# Binder design against calmodulin

The target is calmodulin from Sordariomycetes.

Target sequence: MMGSRVSGKELVHQQPSRDEFHRLSEDQRNQITEAFTVFDADKDGRIDYHEFRFSLRALGFDLPKQETFSYLTKYAIPPTAWPREKECAPIWREFTLPVFQGIAGKLMAERDPDTECRRAYHLFDTEGKGVITVEDLRRVMKEIGQSMEESELAAMIREFDADGKGGINEEEFVKVMMAKRQL

Starting minibinder: MIKALIKAFKELDESGDDDETKFAILKEFLEDMREKAKEYGSWAYIFYGIYMILLMMEEIKEDEEEEEEE

Structure prediction before any mutation:
């Protein structure tokens, strides 16, 4: 009875490669697995499309809906309780942990932290002036419903503003953010 | 840092449509980043915290628009 049996899936859904996931650092792999686990509310090893999008955003990936829907159609599988004889429309399908690891692992391996910092910069400098100013910080604080003292806002600018010009250009922003490993 | 972010996103997901609860979650997250900024002596943590809040708020708006279009 020591002979192997082929374990049971007669229909194999497409699986993304997990090569990139396995080449990530241990900390990065744990982050991906933790995000999945937190959003797996039923603890059944599956997350739905909504949870999938939130999990990716929690890892810092803000993907267009077209892209996340393509992952849904390509890699997601019907829920465990779905009747076998009924077609499962993509929107109702779910992602397994290995599939999530493959998708998020590739996204994380392909992520350029420099590009993410530049994206963040443009959320502060929405007008494209070429500098983030105290006025931009004031606007953003108001948008998020929070407040900071003007002295704090000025201090934020001063840390990044190497030239003392009263604002932060994109290269200064990226340089300091990358040095502090925020992204 | 990423653990705090995952926690915030999960709490937002669980908050439903309660805007006051969402604001409280975002405020707590920013306060955590403020503590990090003081601990490590760098306002980079605040910039990162604000950036992540902006992304969270954009996701909430997109979800609300989708529900209204049905």
């Amino acid at each position: 009875m020591m002979g192997s049996r082929v374990s049971g899936k007669e229909l194999v859904h497409q699986q993304p490669s997990r090569d990139e996931f396995h080449r990530l650092s241990e900390d990065q792999r744990n982050q991906i697995t933790e995000a999945f686990t937190v959003f797996d509310a039923d603890k059944d090893g599956r997350i739905d499309y909504h949870e999938f999008r939130f999990s990716l955003r929690a890892l810092g990936f803000d993907l267009p809906k077209q892209e996340t829907f393509s992952y849904l159609t390509k890699y997601a599988i019907p829920p465990t309780a779905w009747p076998r004889e009924k077609e499962c429309a993509p929107i109702w399908r779910e992602f397994t942990l290995p599939v999530f690891q493959g998708i998020a692992g590739k996204l994380m391996a392909e992520r350029d932290p420099d590009t993410e910092c530049r994206r963040a910069y443009h959320l502060f400098d929405t007008e494209g002036k070429g500098v983030i100013t105290v006025e931009d910080l004031r606007r953003v604080m108001k948008e998020i419903g929070q407040s900071m003292e003007e002295s704090e806002l000025a201090a934020m600018i001063r840390e990044f503003d190497a030239d003392g010009k009263g604002g932060i250009n994109e290269e200064e922003f990226v340089k300091v953010m990358m040095a502090k490993r925020q992204l | 840092m990423i653990k705090a972010l995952i926690k915030a996103f999960k709490e937002l997901d669980e908050s439903g449509d309660d805007d006051e609860t969402k604001f409280a979650i975002l405020k707590e997250f920013l306060e955590d980043m403020r503590e990090k900024a003081k601990e490590y002596g760098s306002w980079a943590y605040i910039f990162y915290g604000i950036y992540m809040i902006l992304l969270m708020m954009e996701e909430i708006k997109e979800d609300e628009e989708e529900e209204e279009e049905e």

All structures and binding effects here are computed estimates that only experiments could confirm.

## Helix 3 and its neighbors

What follows from M57->I in the binder's third helix?

Result: The prediction is essentially unchanged, and the starting design remains the running best. Isoleucine rests against target I144 as methionine did, suggesting that either hydrophobic shape suits the spot. Elsewhere, binder E62 loses its salt bridge to target R53.

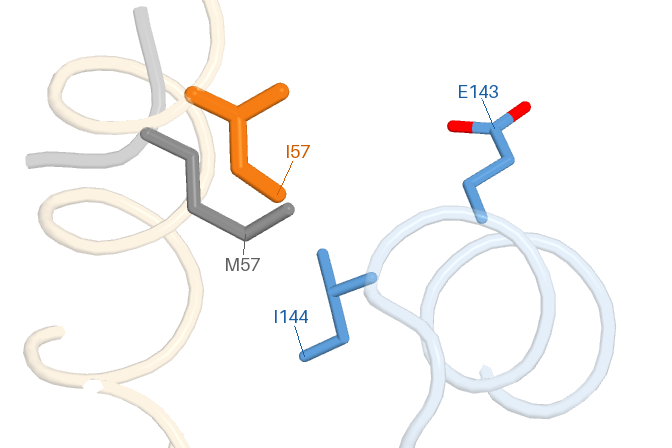
M57->I is shown beside target E143 and I144, with the old side chain gray, the new one orange and target residues blue. Here and below, any dashes link polar atoms that lie close in one sampled model; only those that persist from model to model count as bonds in the text.

How does the binder fare with A44->G, near the start of helix 3?

Result: This variant comes out behind in the prediction and is dropped. Alanine sits against target K180, whereas glycine only grazes that residue and its surroundings. Nearby contacts shift, with binder F47 losing target M177. Removing the methyl group probably costs some packing, and glycine's flexibility may also loosen the helix.

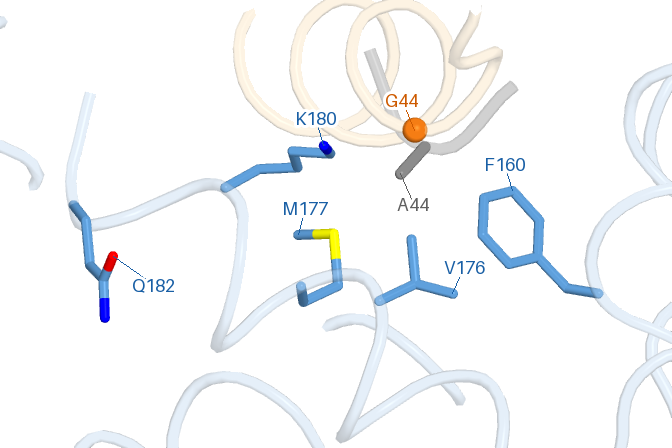
A44->G is shown with target F160, V176, M177, K180 and Q182.

What happens when the binder takes M1->S at its N-terminus, F9->A in helix 1 and M57->K in helix 3?

Result: The combination is predicted to be tolerated, and the running best stands. Neither residue at position 1 holds a lasting contact. Alanine 9 gives up the ring's contacts with target F54, R57 and A58 and meets F39 instead. Lysine 57 leaves target I144 and donates a hydrogen bond to the E143 backbone. Each effect may be small, or they may offset one another.

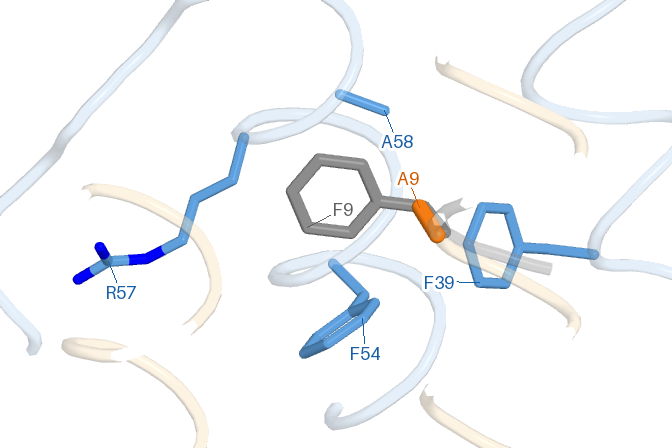
F9->A is shown with target F39, F54, R57 and A58.

How does the charged pair L54->E and D63->K in the binder's third helix compare?

Result: The modelled interaction is about as strong as before, and neither replacement is kept. Glutamate 54 retains leucine's contacts with target L123 and I144, but brings a negative charge near E143. Lysine 63 lies along target H50 and F54, which aspartate only brushed. That added packing might compensate for the repulsion.

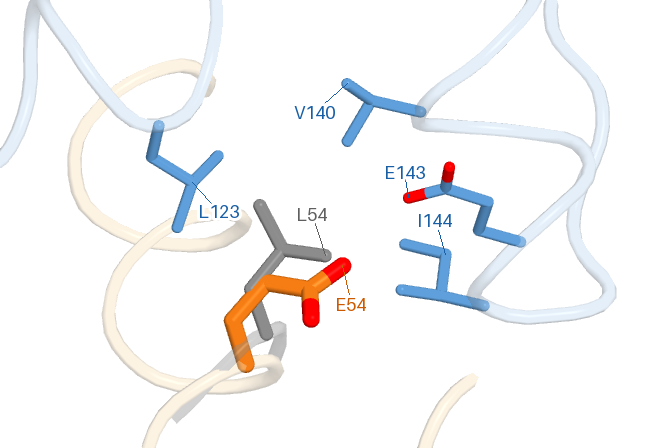
L54->E is shown with target L123, V140, E143 and I144.

## Helix 2

What does L30->F do in the binder's second helix?

Result: The modelled interaction gets stronger, and this variant becomes the running best. Leucine reaches only target Q146, while phenylalanine also meets M141, I144 and M148. Flexible methionine side chains mold well around aromatic rings, so fuller coverage of this hydrophobic patch is the likely reason.

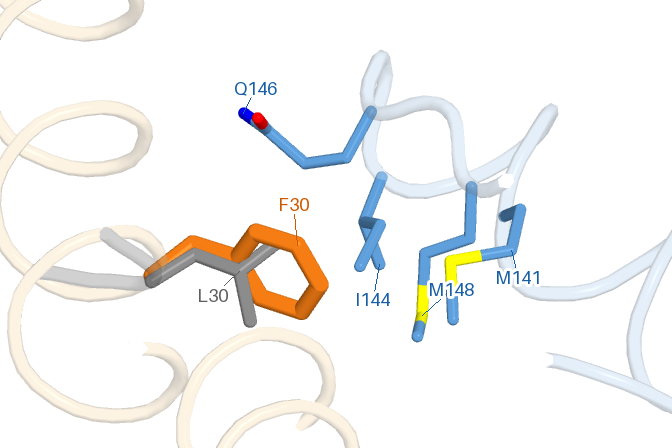
L30->F is shown with target M141, I144, Q146 and M148.

## Along helix 3 and across to helix 1

With F30 in place, what comes of W43->T, L55->K and E59->F along the binder's third helix?

Result: The variant is a better predicted binder, and all three replacements carry forward. Threonine 43 sheds tryptophan's contacts with target M148, E152 and A155, but keeps M156 and adds a side-chain hydrogen bond to E159 alongside the backbone one.

Lysine 55 forms salt bridges with target D62 and E116, where leucine simply leaned on D62. Phenylalanine 59 trades glutamate's salt bridges with target R53 and R57 for packing against both arginines and F54. Positive charge suits an acidic patch, and rings lie well against arginine, but the gain cannot be assigned to one replacement.

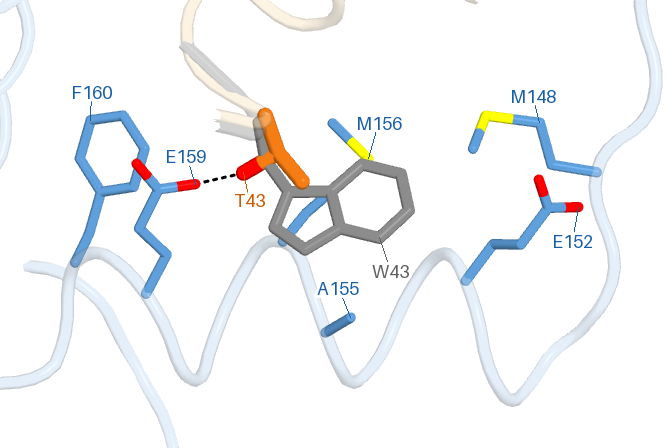
W43->T is shown with target M148, E152, A155, M156, E159 and F160.

What is the effect of M1->P and D63->L, toward opposite ends of the binder?

Result: The pair comes out ahead in the prediction and joins the running best. Position 1 still only skims the target's C-terminal tail. In the preceding design, aspartate 63 forms a salt bridge with target R53, and leucine exchanges this for hydrophobic contact with target F54. Binder Y48 and Y51 also gain contacts with the tail. The extra packing may explain the advantage, though neither replacement is tested alone.

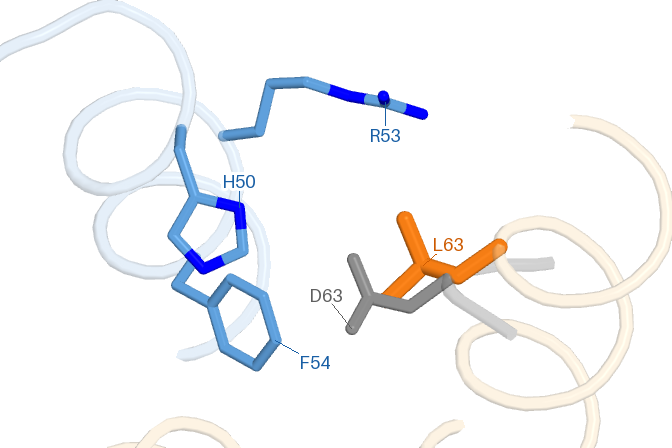
D63->L is shown with target H50, R53 and F54.

How does the binder respond to D13->M in helix 1 together with F47->W in helix 3?

Result: By the model, it is about equally likely to bind, so the running best stays. Methionine 13 replaces a hydrogen bond to target H50 with packing against F39, H50 and E51, and keeps F54. Tryptophan 47 occupies phenylalanine's pocket among target F124, L137, F160 and F173, reaching farther to I132 and hydrogen bonding to the M156 backbone. The contacts do not explain why this yields no gain.

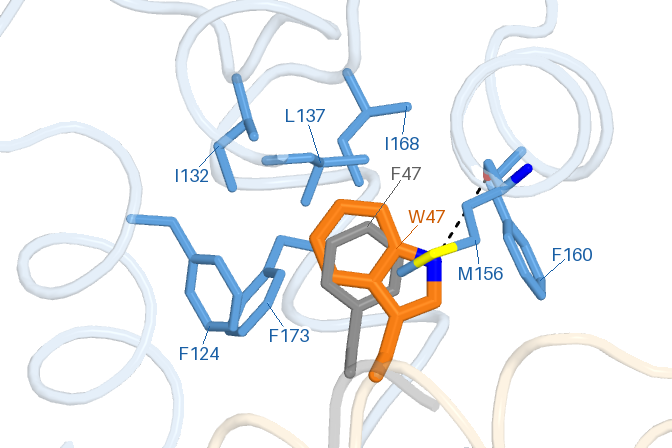
F47->W is shown with target F124, I132, L137, M156, F160, I168 and F173.

Where do P1->N and F59->W leave the binder?

Result: The variant is level in the prediction and is not kept. Asparagine 1 forms a hydrogen bond to target Q182, which proline scarcely reaches. Tryptophan 59 covers target R53, F54 and R57 just as phenylalanine does, so the smaller ring seems sufficient.

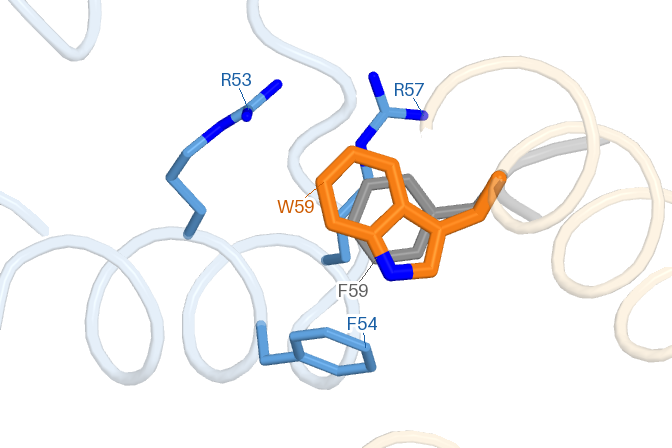
F59->W is shown with target R53, F54 and R57.

What about two serines in the binder's third helix, A44->S and E62->S?

Result: They are predicted to be tolerated, leaving the running best unchanged. Serine 44 stays against target K180 and adds a hydrogen bond to Q182. Serine 62 loses glutamate's salt bridge to target R57 and finds no stable partner. Unlike glycine, serine preserves a small side chain at 44, which may be what matters there.

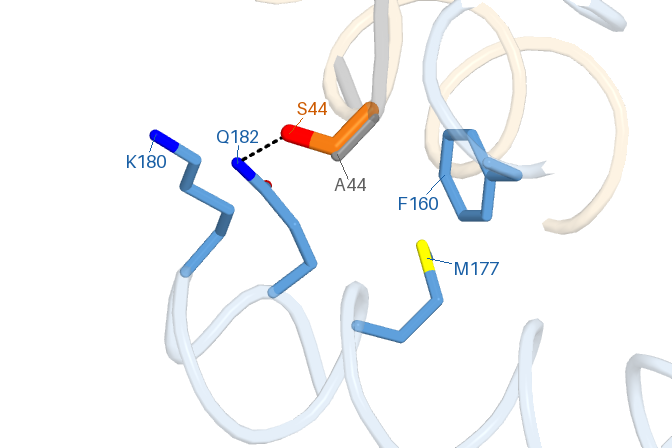
A44->S is shown with target F160, M177, K180 and Q182.

What happens with T43->F at the start of the binder's third helix?

Result: Predicted binding holds steady, and threonine stays. Phenylalanine loses the side-chain hydrogen bond to target E159 but lies against A155, M156 and E159. The backbone hydrogen bond to E159 persists with tryptophan, threonine and phenylalanine, which may explain this position's flexibility.

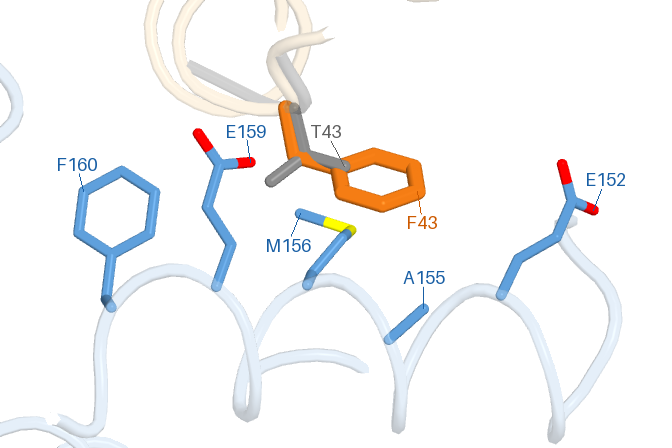
T43->F is shown with target E152, A155, M156, E159 and F160.

How does M57->R, farther along that binder helix, compare?

Result: It is neither a better nor a poorer predicted binder, so methionine remains. Like lysine earlier, arginine exchanges contact with target I144 for a hydrogen bond to the E143 backbone. The position appears to accept either hydrophobic or polar interactions.

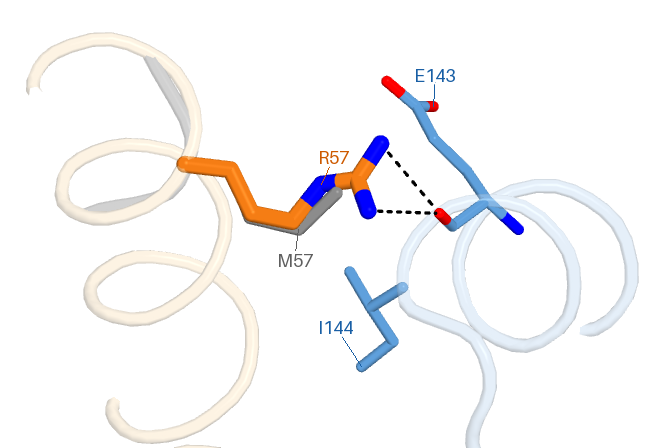
M57->R is shown with target E143 and I144.

What does F59->Q do in the same binder helix?

Result: The replacement is predicted to be damaging and is discarded. Glutamine keeps contact with target R57 but loses R53 and F54. Binder K55 also loses its salt bridge to target D62, and binder E62 now sits near that like charge. The ring probably supplies a broad surface that helps seat this stretch of helix.

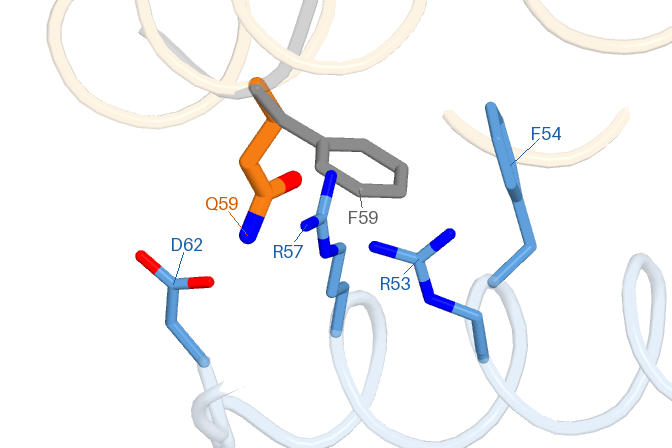
F59->Q is shown with target R53, F54, R57 and D62.

What follows from F9->A, F23->M and F59->Y, one in each binder helix?

Result: The prediction shows no clear change, and none is kept. Alanine 9 loses target R57 but contacts F39, F54 and A58, while binder L5, L12 and D13 gain contacts that may compensate. Methionine 23 only grazes target G145, where phenylalanine rested. Tyrosine 59 preserves the ring's contacts with target R53, F54 and R57.

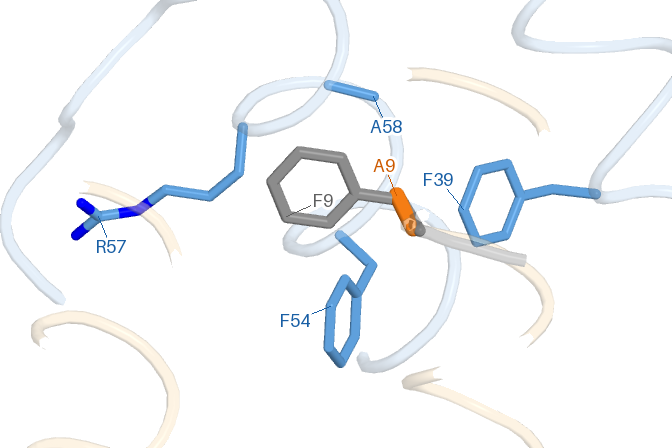
F9->A is shown with target F39, F54, R57 and A58.

How does the binder fare with I2->V and F9->W in helix 1, plus Y48->F in helix 3?

Result: The modelled interaction stays about the same, as does the running best. Each side chain keeps its predecessor's target partners: Q31 for valine 2, F54, R57 and A58 for tryptophan 9, and Q182 and L183 for phenylalanine 48. Similar chemistry on the same surfaces plausibly explains the tie.

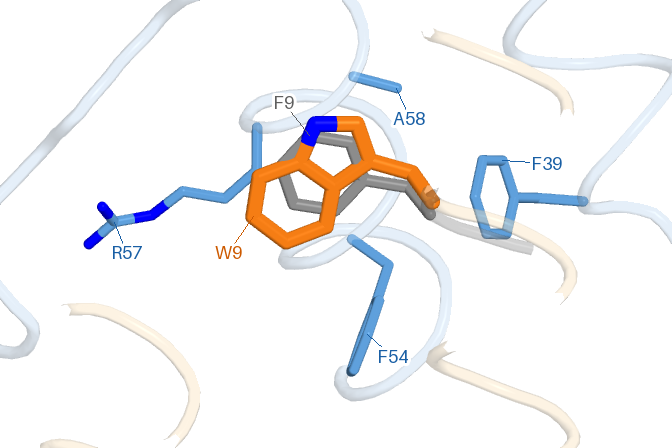
F9->W is shown with target F39, F54, R57 and A58.

## The whole interface

The overall best carries M1->P, L30->F, W43->T, L55->K, E59->F and D63->L. It comes out far ahead of the starting design in the prediction, with a confidently modelled interface.

Final sequence: PIKALIKAFKELDESGDDDETKFAILKEFFEDMREKAKEYGSTAYIFYGIYMILKMMEFIKELEEEEEEE

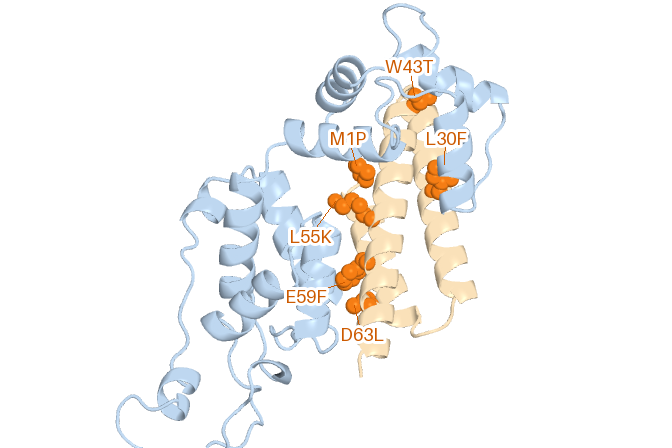
The final complex shows the target in pale blue, the binder in pale orange and the side chains that differ from the start as orange spheres.

The predictions favor aromatic rings at binder position 30, against target M141, I144 and M148, and at 59, against target R53, F54 and R57. Binder F47 fills the hydrophobic pocket around target F124 and F160, flanked by binder I46, I50 and Y51, which are never varied. Lysine at binder 55, facing target D62 and E116, and leucine at 63, against target F54, belong to favored combinations, though their separate contributions are unknown.

Binder positions 9, 43 and 57 accept varied side chains, while 44 accommodates small ones such as alanine or serine. The predictions argue against glycine at 44 and against exchanging the ring at 59 for glutamine, and they show no clear benefit from the variants carrying tryptophan at 9, 47 or 59.